The target is a PaaI family thioesterase from an unclassified Amycolatopsis, and the sequence used may represent one domain of the protein. The site is an arginine-rich surface formed by several strands, a connecting loop and the C-terminal end of the chain. The binder is an antibody Fv.

Target sequence: MSTPPPGFVLLESSPFVALVGPIHVNDDGVLGVHVREEHRNTLGTVHGGFLMTLADISAGRTARHAIGEGAVVRTVSSTVDFLSPAAVGSWLEVETTVDRVGRRAVFTSCRVTSAGTTVARASFVLLRSQ

Starting Fv: VH: QVQLVESGGGVVRPGRSLRLSCAASGFTFSDYGMNWVRQAPGKGLEWVAYIDEKSDLIYYRDSVKGRFTISRDDSKNTLYLQMNSLRTEDTAVYYCARELELSPDPAADVHALDVWGLGTTVTVSS VL: DIVMTQSPLSLSVTPGEPASISCRSSQSLLDPKGDNQLDWYLQKPGHSPQLLIYLASNRGSGVPDRFSGSGSGTEYTLKISRVEAEDVGVYYCMQSFTDPWTFGQGTKLEIK

The two are predicted to dock like this:
Amino acid sequence: MSTPPPGFVLLESSPFVALVGPIHVNDDGVLGVHVREEHRNTLGTVHGGFLMTLADISAGRTARHAIGEGAVVRTVSSTVDFLSPAAVGSWLEVETTVDRVGRRAVFTSCRVTSAGTTVARASFVLLRSQ
Amino acid sequence: QVQLVESGGGVVRPGRSLRLSCAASGFTFSDYGMNWVRQAPGKGLEWVAYIDEKSDLIYYRDSVKGRFTISRDDSKNTLYLQMNSLRTEDTAVYYCARELELSPDPAADVHALDVWGLGTTVTVSS
Amino acid sequence: DIVMTQSPLSLSVTPGEPASISCRSSQSLLDPKGDNQLDWYLQKPGHSPQLLIYLASNRGSGVPDRFSGSGSGTEYTLKISRVEAEDVGVYYCMQSFTDPWTFGQGTKLEIK
Repeated sequence: MSTPPPGFVLLESSPFVALVGPIHVNDDGVLGVHVREEHRNTLGTVHGGFLMTLADISAGRTARHAIGEGAVVRTVSSTVDFLSPAAVGSWLEVETTVDRVGRRAVFTSCRVTSAGTTVARASFVLLRSQ
Repeated sequence: QVQLVESGGGVVRPGRSLRLSCAASGFTFSDYGMNWVRQAPGKGLEWVAYIDEKSDLIYYRDSVKGRFTISRDDSKNTLYLQMNSLRTEDTAVYYCARELELSPDPAADVHALDVWGLGTTVTVSS
Repeated sequence: DIVMTQSPLSLSVTPGEPASISCRSSQSLLDPKGDNQLDWYLQKPGHSPQLLIYLASNRGSGVPDRFSGSGSGTEYTLKISRVEAEDVGVYYCMQSFTDPWTFGQGTKLEIK
């Protein structure tokens, strides 16, 4: 099986992350995943729902880091643009930036790339709680 | 008919405590986020603390963290500010202020202060 | 912390004439939903502050239409189309883009 690129280690996380994974993370907080046969759609490319899932995981993780220890967030809105197909066997990277830490919400922007090509881009609004 | 009235101000020495109250009337208090804002004599406005409608999100300016505690009692329609370890630089008129009613969009993050109290004066001097 | 800078700090206006107050922020207040997180308040002599404008351009409840706000990003303006005697006081801008919320230093408006 493919090993992740240098600098990526297994992301320890929730049962859902383990189910769709393995997902990896680097020192910059970029997520990475090898696309498996189970991730494909009926057209033979990466399922859009999988790309949405990766973006949501990245957004939630990035938002919690921006708020600090003990932070809880819930996604309340997302917009995803699917720009390019990705192939089974490819390595996807997911990068999220924080656009604003509001009083009640965190606003994030997300890109999913394959070999430097943007496969999807997304925005997330996450409500803060607790 | 919407009204906020502060009380509990006074003159105290440094290191002492005061508890401010803000009595709300004419609106459903439990639907609104609330703030304390202060104004030192001859100076501008300075935000102090915030509490949301559920008492779930609570923020303080750095200079008062660990000394001041904002709280609310929705059954009494009252906002509180417990001020401990008071310093001379805490001398100000203290206003309570209501956050503008929230949009139905849960992601709308609007924080304008649409109703202000009359203010209560806190003087910290030796 | 976002620094809010108002100019002028003092303004003397003949009744019936227009007035303009500027507010500049040390970083953009434009949020990802397209709202500028900038509000304006008036504190009349001896009174508590009152909301004039929220989200840069929306008038608060009961605010006369001679008051208007504009701007985006880091530059904002409050305009009074025809100043009246009751408009005397100190005008403050406030940003609510990020914690801690900060006010400008105030602009005192007087009648000539």

All structures and outcomes described here reflect a computed view of the interface, and none is a laboratory measurement. Numbering is sequential along each chain and follows no antibody scheme. Binder residues are marked VH or VL, and unmarked residues belong to the target.

In the starting model, Arg100 lies among CDR-L1, CDR-L3 and CDR-H3. The loop residues Arg103 and Arg104 mainly face VH, and CDR-H2 also covers Arg128 to Gln130. This design serves as the current lead until a variant improves on it.

## Step 1: VH Leu100→Thr

With VH Leu100→Thr, the binder is predicted to underperform the current lead by a wide margin. This CDR-H3 leucine makes no consistent contact with the target, yet the threonine variant cannot be placed reliably. Direct contacts do not explain the loss, although the leucine may support the shape of the loop. Leucine is retained.

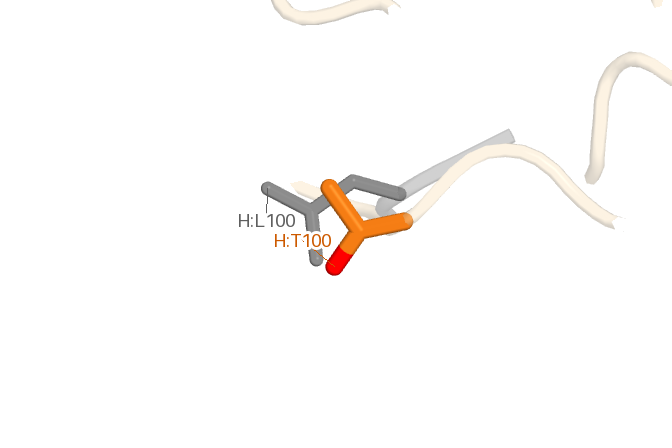
VH Leu100→Thr overlaid on the earlier pose, with the old side chain gray and the new one orange; target residues, blue in other close-ups, are too distant to appear. In every panel, a dashed line is a polar contact in that particular model; the description keeps to bonds found in a majority of the models.

## Step 2: VL Gln37→Leu + VL Ser96→Thr

Predicted affinity following VL Gln37→Leu + VL Ser96→Thr is higher. Both positions keep their roles: the CDR-L1 leucine rests against Arg100, and the CDR-L3 threonine hydrogen-bonds to it through the backbone. Elsewhere, VH Tyr50 gains a hydrogen bond to Arg104, VH Leu57 reaches Ser129, and the backbone of VH Asp109 bonds to Arg100.

The added nonpolar surface may seat the aliphatic stem of Arg100 better, but the two contributions cannot be separated. Both substitutions are carried forward.

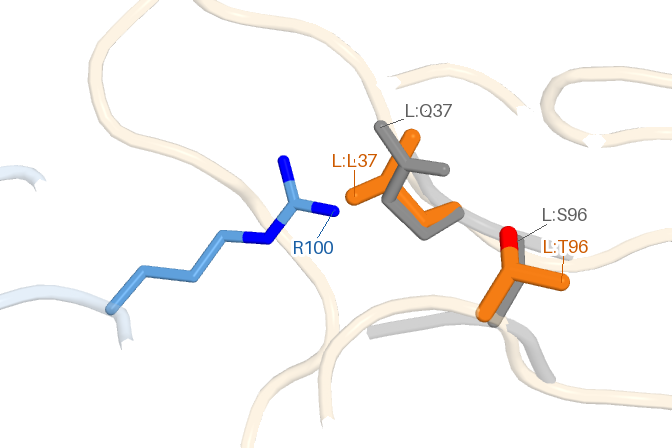
VL Gln37→Leu + VL Ser96→Thr beside target Arg100.

## Step 3: VH Asp109→Tyr

When VH Asp109→Tyr is applied, binding is expected to weaken sharply. This CDR-H3 aspartate forms a salt bridge with Arg100, hydrogen-bonds to the backbone of Arg103 and Arg104, and lies against Gly102 and Phe107. With tyrosine, no dependable binding mode emerges. A bulky neutral ring probably cannot replace a compact carboxylate against the target loop, and the variant is dropped.

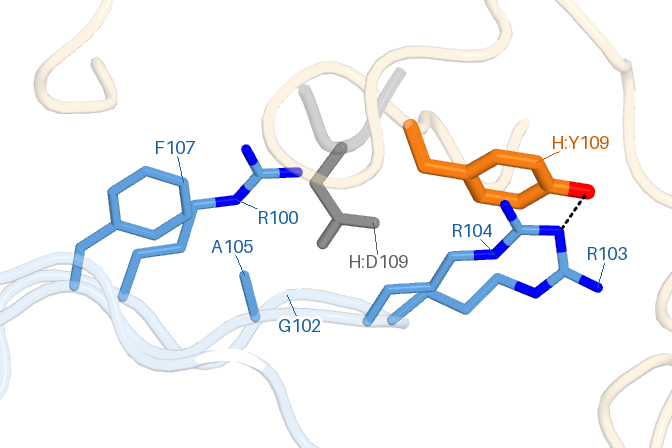
VH Asp109→Tyr with target Arg100, Gly102 to Ala105, and Phe107.

## Step 4: VH Tyr50→Lys + VH Tyr59→Thr

Overall, VH Tyr50→Lys + VH Tyr59→Thr pushes predicted binding steeply downward. In the current lead, both CDR-H2 tyrosines lie against Arg103. VH Tyr50 also hydrogen-bonds to Arg104, while VH Tyr59 bonds to Arg128 and the Arg103 backbone.

The variant's position on the target is uncertain. Lysine brings positive charge toward the arginines and threonine has less reach than tyrosine, so either or both could be responsible. Neither is kept.

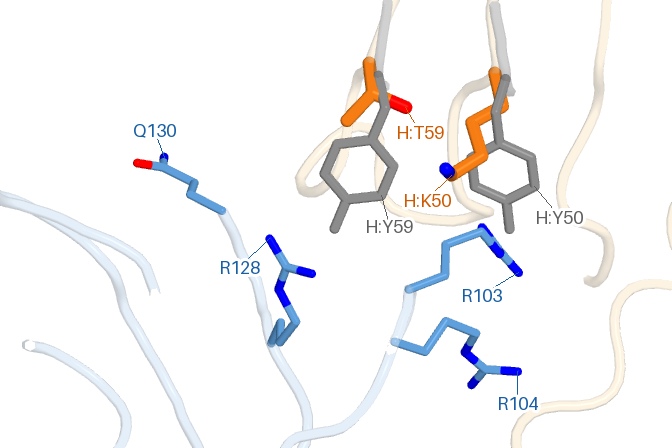
VH Tyr50→Lys + VH Tyr59→Thr with target Arg103, Arg104, Arg128 and Gln130.

## Step 5: VH Asp109→Gln + VL Phe97→Tyr

The VH Asp109→Gln + VL Phe97→Tyr variant is predicted to bind much less strongly. Glutamine still hydrogen-bonds to Arg100 and touches Phe107, but it loses the salt bridge and the bonds to the target loop backbone. VH Asp56 also releases Ser129 and Gln130, and VL Leu37 leaves Arg100.

The CDR-L3 tyrosine reproduces the contacts of phenylalanine with Arg100. Loss of the aspartate is therefore the likelier cause, although this pair does not isolate it. The current lead stands.

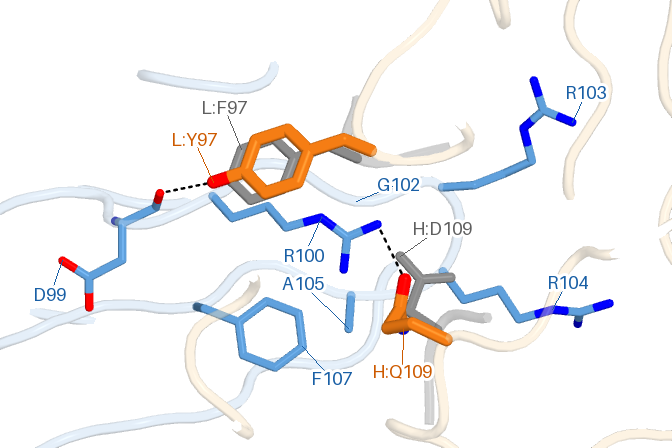
VH Asp109→Gln + VL Phe97→Tyr with nearby target residues, including Arg100, Arg103, Arg104 and Phe107.

## Step 6: VH Leu57→Val

With VH Leu57→Val, the modelled binder falls far short of the current lead. The CDR-H2 leucine nestles against Arg104, Arg128 and Ser129, linking the target loop to the last strand. The valine variant yields no trustworthy complex. Valine is also hydrophobic, but it is shorter and branches nearer the backbone, so it probably cannot fill the same space. Leucine stays.

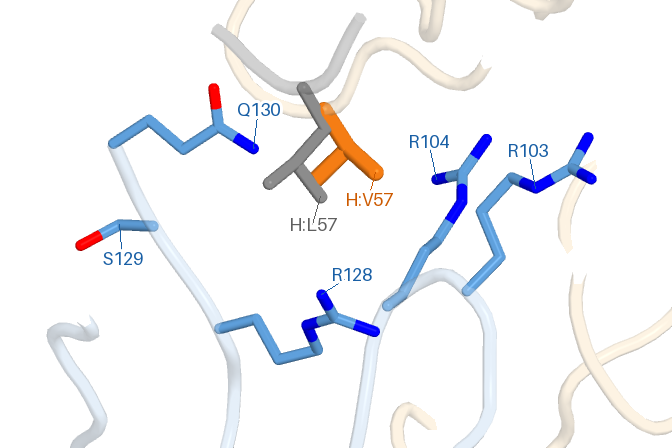
VH Leu57→Val overlaid on the earlier pose, with target Arg103, Arg104 and Arg128 to Gln130.

## Step 7: VL Thr98→Gly

Computed affinity following VL Thr98→Gly turns out lower. The CDR-L3 threonine hydrogen-bonds to the backbone of Val101, whereas glycine makes no lasting contact. VH Tyr50 also loses its packing against Arg103. The missing bond and a more flexible loop plausibly account for the decline, and threonine is retained.

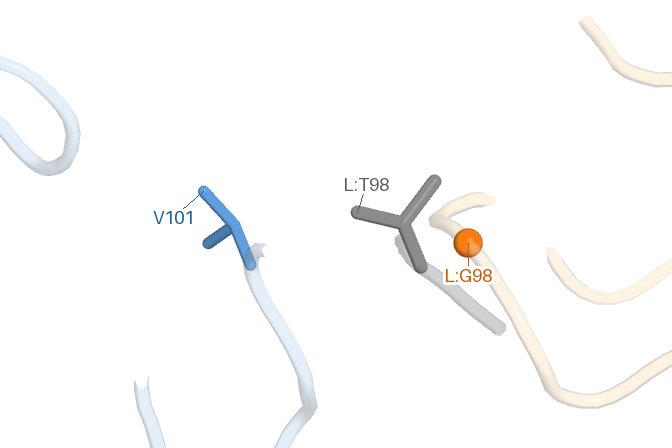
VL Thr98→Gly beside target Val101.

## Step 8: VH Tyr50→Asn + VL Trp101→Ser

When VH Tyr50→Asn + VL Trp101→Ser is applied, predicted binding remains about the same. Asparagine still touches Arg103 but lacks the hydrogen bond to Arg104. In CDR-L3, serine replaces the packing of tryptophan against Arg103 with a hydrogen bond. Salt bridges from VH Glu99 to Arg104 and from VL Asp99 to Arg103 disappear.

Smaller neutral polar groups appear acceptable here, perhaps because the new bond offsets some of the losses. The pair is not adopted.

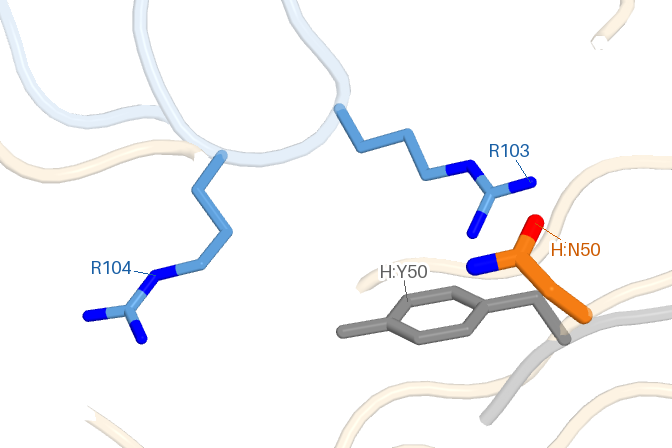
VH Tyr50→Asn with target Arg103 and Arg104.

## Step 9: VH His111→Tyr

VH His111→Tyr pushes computed binding strongly upward. The CDR-H3 histidine lies against Arg103 and Arg104, while tyrosine concentrates on Arg104, both packing against it and forming a hydrogen bond. The VH Ala108 backbone gains a bond to Arg100 and VL Asp99 settles against Arg103, although VH Ala107 eases away from Val125.

The larger aromatic ring may fit the arginine-bearing loop better, and the contribution of the hydroxyl itself is not established. This variant becomes the current lead.

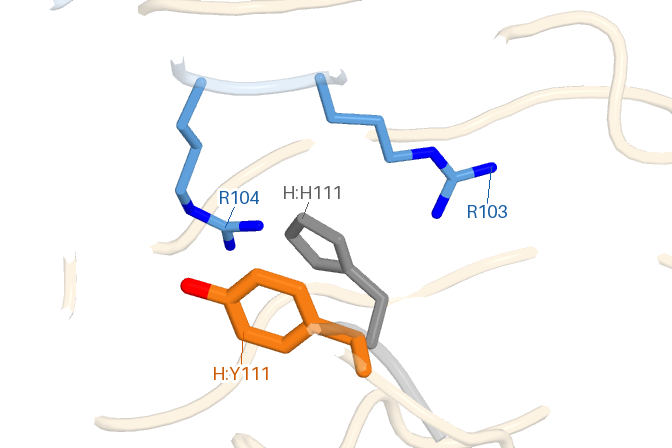
VH His111→Tyr with target Arg103 and Arg104.

## Step 10: VH Ala107→Thr + VH Tyr111→Phe

The VH Ala107→Thr + VH Tyr111→Phe variant is expected to bind about as strongly as the current lead. Like alanine, the CDR-H3 threonine only grazes the surface around Val76 and Val125. Phenylalanine gives up Arg104 and rests against Arg103. VH Glu101 forms salt bridges with both arginines, while VH Asn35, VH Tyr50 and VH Glu99 lose polar links to them.

This rearrangement may compensate for the missing hydroxyl, which seems dispensable in this combination. Neither substitution is carried forward.

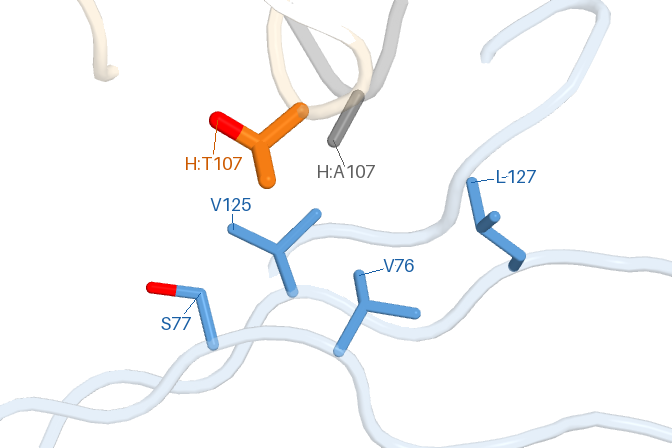
VH Ala107→Thr with target Val76, Ser77, Val125 and Leu127.

## Step 11: VL Trp101→Tyr

With VL Trp101→Tyr, the binder is predicted to perform much like the current lead. Tyrosine preserves the packing against Arg103 and adds a hydrogen bond to it. However, VH Glu99 loses its salt bridge with Arg104, and VH Ala108 its backbone bond to Arg100. Gains and losses apparently balance at this tolerant position, and tryptophan is kept.

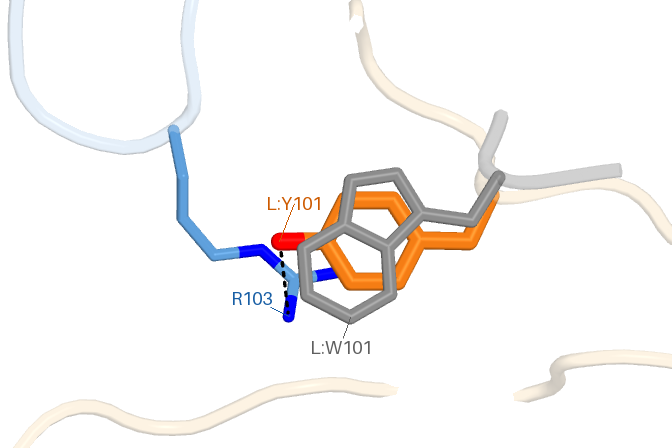
VL Trp101→Tyr beside target Arg103.

## Step 12: VH Gly33→Arg

Modelled affinity following VH Gly33→Arg is essentially unchanged. The CDR-H1 glycine scarcely reaches Arg104, whereas arginine lies against it and brings like charges together. Arg104 also loses its polar links to VH Tyr50 and VH Glu99. The extra packing may offset these costs, but with no net benefit glycine remains.

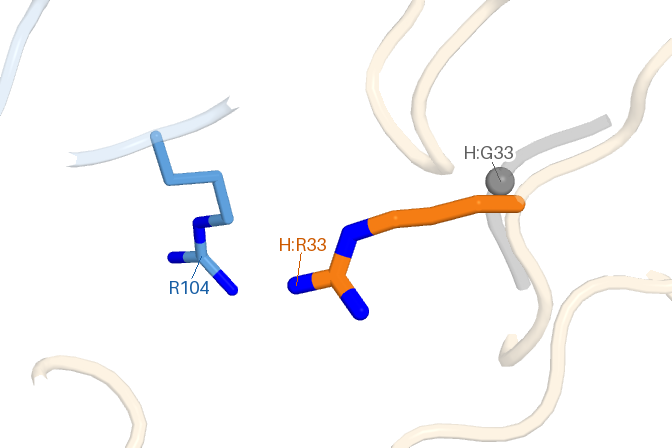
VH Gly33→Arg beside target Arg104.

## Step 13: VL Phe97→Trp

When VL Phe97→Trp is applied, the interaction is expected to weaken. Tryptophan keeps both the backbone hydrogen bond and the packing with Arg100, so its own contacts do not explain the result. Nearby, VH Ala108 loses its bond to Arg100 and VH Asp109 its packing there, while VL Pro32 gains contact. The larger ring may disturb the arrangement around this arginine. Phenylalanine is retained.

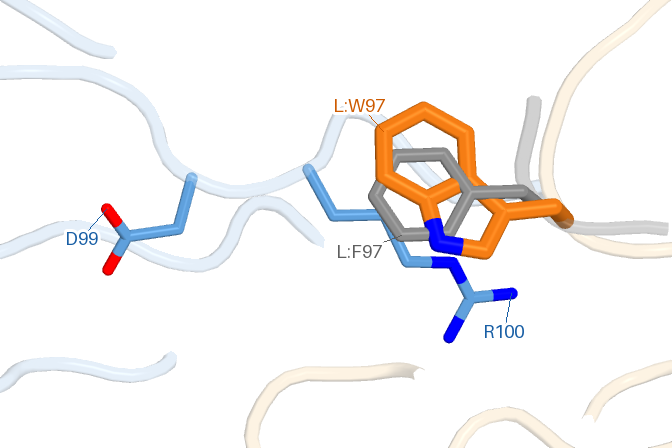
VL Phe97→Trp with target Asp99 and Arg100.

## Step 14: VL Asp35→Tyr

VL Asp35→Tyr moves predicted binding upward. Neither residue at this CDR-L1 position makes persistent contact with the target. Elsewhere, VL Pro32 gains packing against Arg100 and VH Leu57 against Gln130, while the VH Ala108 bond to Arg100 and the VL Asp99 packing against Arg103 are lost.

These shifts offer no clear explanation, though an indirect effect on the shape of CDR-L1 is possible. The substitution joins the current lead.

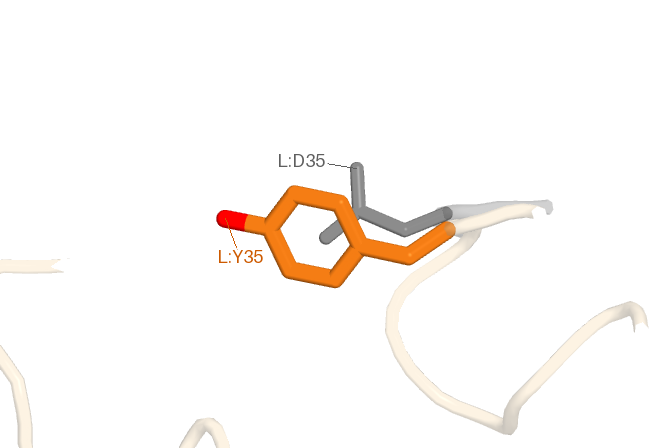
VL Asp35→Tyr, with no target residue near enough to be shown.

## Step 15: VH Asp109→Glu

The VH Asp109→Glu variant is predicted to bind far less strongly. Glutamate keeps the Arg100 salt bridge and the hydrogen bonds to the backbone of Arg103, Arg104 and Ala105. It loses its own backbone bond to Arg100 and the packing against Ala105. In addition, Arg103 loses its polar links to VH Asn35 and VH Glu99, and Arg104 its hydrogen bond to VH Tyr111.

The extra methylene probably displaces the surrounding network, suggesting that length matters here as well as charge. Aspartate stays.

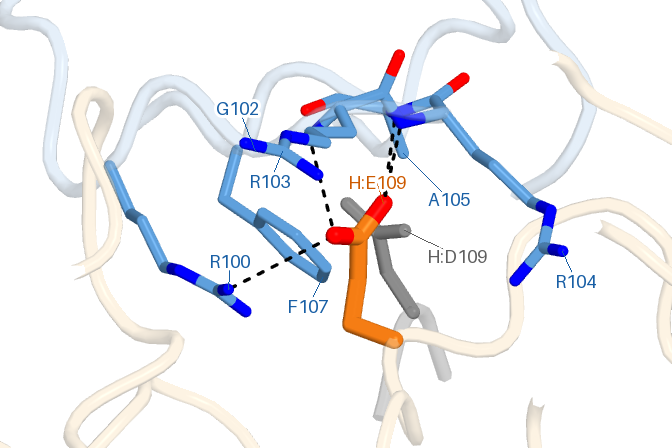
VH Asp109→Glu with target Arg100, Gly102 to Ala105, and Phe107.

## Step 16: VL Asp31→Tyr

With VL Asp31→Tyr, the binder is expected to underperform the current lead. The CDR-L1 aspartate forms a salt bridge with Arg100, which tyrosine exchanges for packing against Arg100 and Phe107. Neighbouring VL Pro32 loses contact with target Asp99, Arg100 and Phe107. The ring apparently cannot make up for the lost charge pair and proline packing, and the variant is dropped.

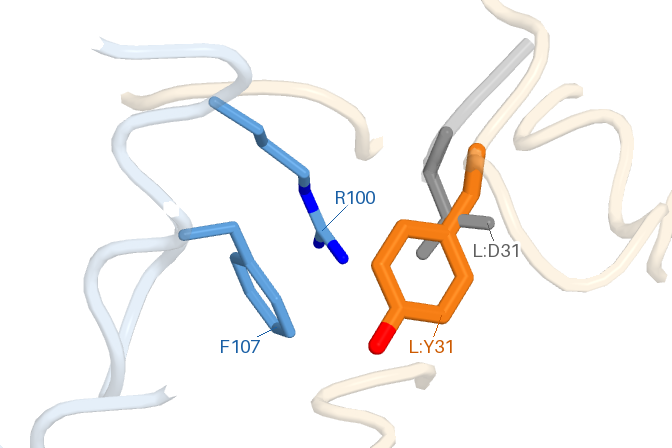
VL Asp31→Tyr with target Arg100 and Phe107.

## Final design and site preferences

The best design is the step 14 variant, which carries VH His111→Tyr + VL Asp35→Tyr + VL Gln37→Leu + VL Ser96→Thr. It is predicted to bind far better than the starting Fv, and its interface is modelled with confidence.

Final Fv: VH: QVQLVESGGGVVRPGRSLRLSCAASGFTFSDYGMNWVRQAPGKGLEWVAYIDEKSDLIYYRDSVKGRFTISRDDSKNTLYLQMNSLRTEDTAVYYCARELELSPDPAADVYALDVWGLGTTVTVSS VL: DIVMTQSPLSLSVTPGEPASISCRSSQSLLDPKGYNLLDWYLQKPGHSPQLLIYLASNRGSGVPDRFSGSGSGTEYTLKISRVEAEDVGVYYCMQTFTDPWTFGQGTKLEIK

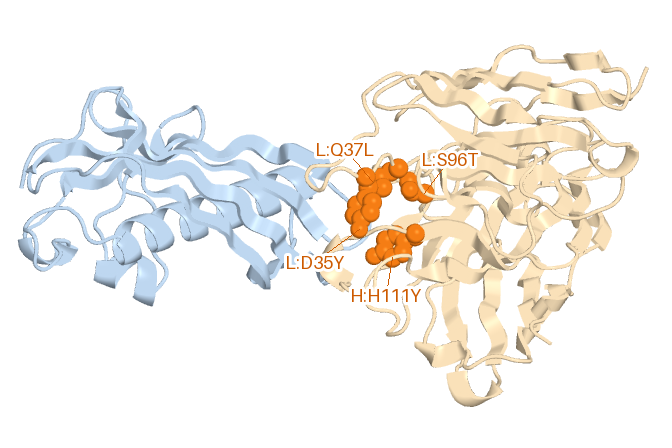
The final complex, with the target pale blue, the binder pale orange and the side chains that differ from the start as orange spheres.

The predictions favor a binder that surrounds Arg100, Arg103 and Arg104 with well-placed carboxylates and aromatic or aliphatic packing. Central to this is VH Asp109, whose short acidic side chain engages both Arg100 and the target loop backbone. Around Arg100, the favored arrangement also has acidic VL Asp31, the ring of VL Phe97 and the VL Leu37 and VL Thr96 pair, with VL Thr98 bonding to the adjacent backbone.

Arg103 and Arg104 are met by the acids VH Glu53, VH Glu99 and VL Asp99, and by a six-membered aromatic ring at VH position 111. VH Leu57 and VH Tyr59 extend the interface to Arg128. Away from direct contact, the predictions prefer VH Leu100 and VL Tyr35.

VH position 33 and VL position 101 tolerate the changes tried, as do VH Asn50 and VH Thr107 within their pairs, without predicted gain. The models argue against replacing VH Asp109 even with glutamate, shortening VH Leu57 or VH Leu100, and exchanging VH Tyr50 and VH Tyr59 together for lysine and threonine. They also disfavor removing the VL Thr98 side chain or placing bulkier aromatic residues at VL positions 31 and 97.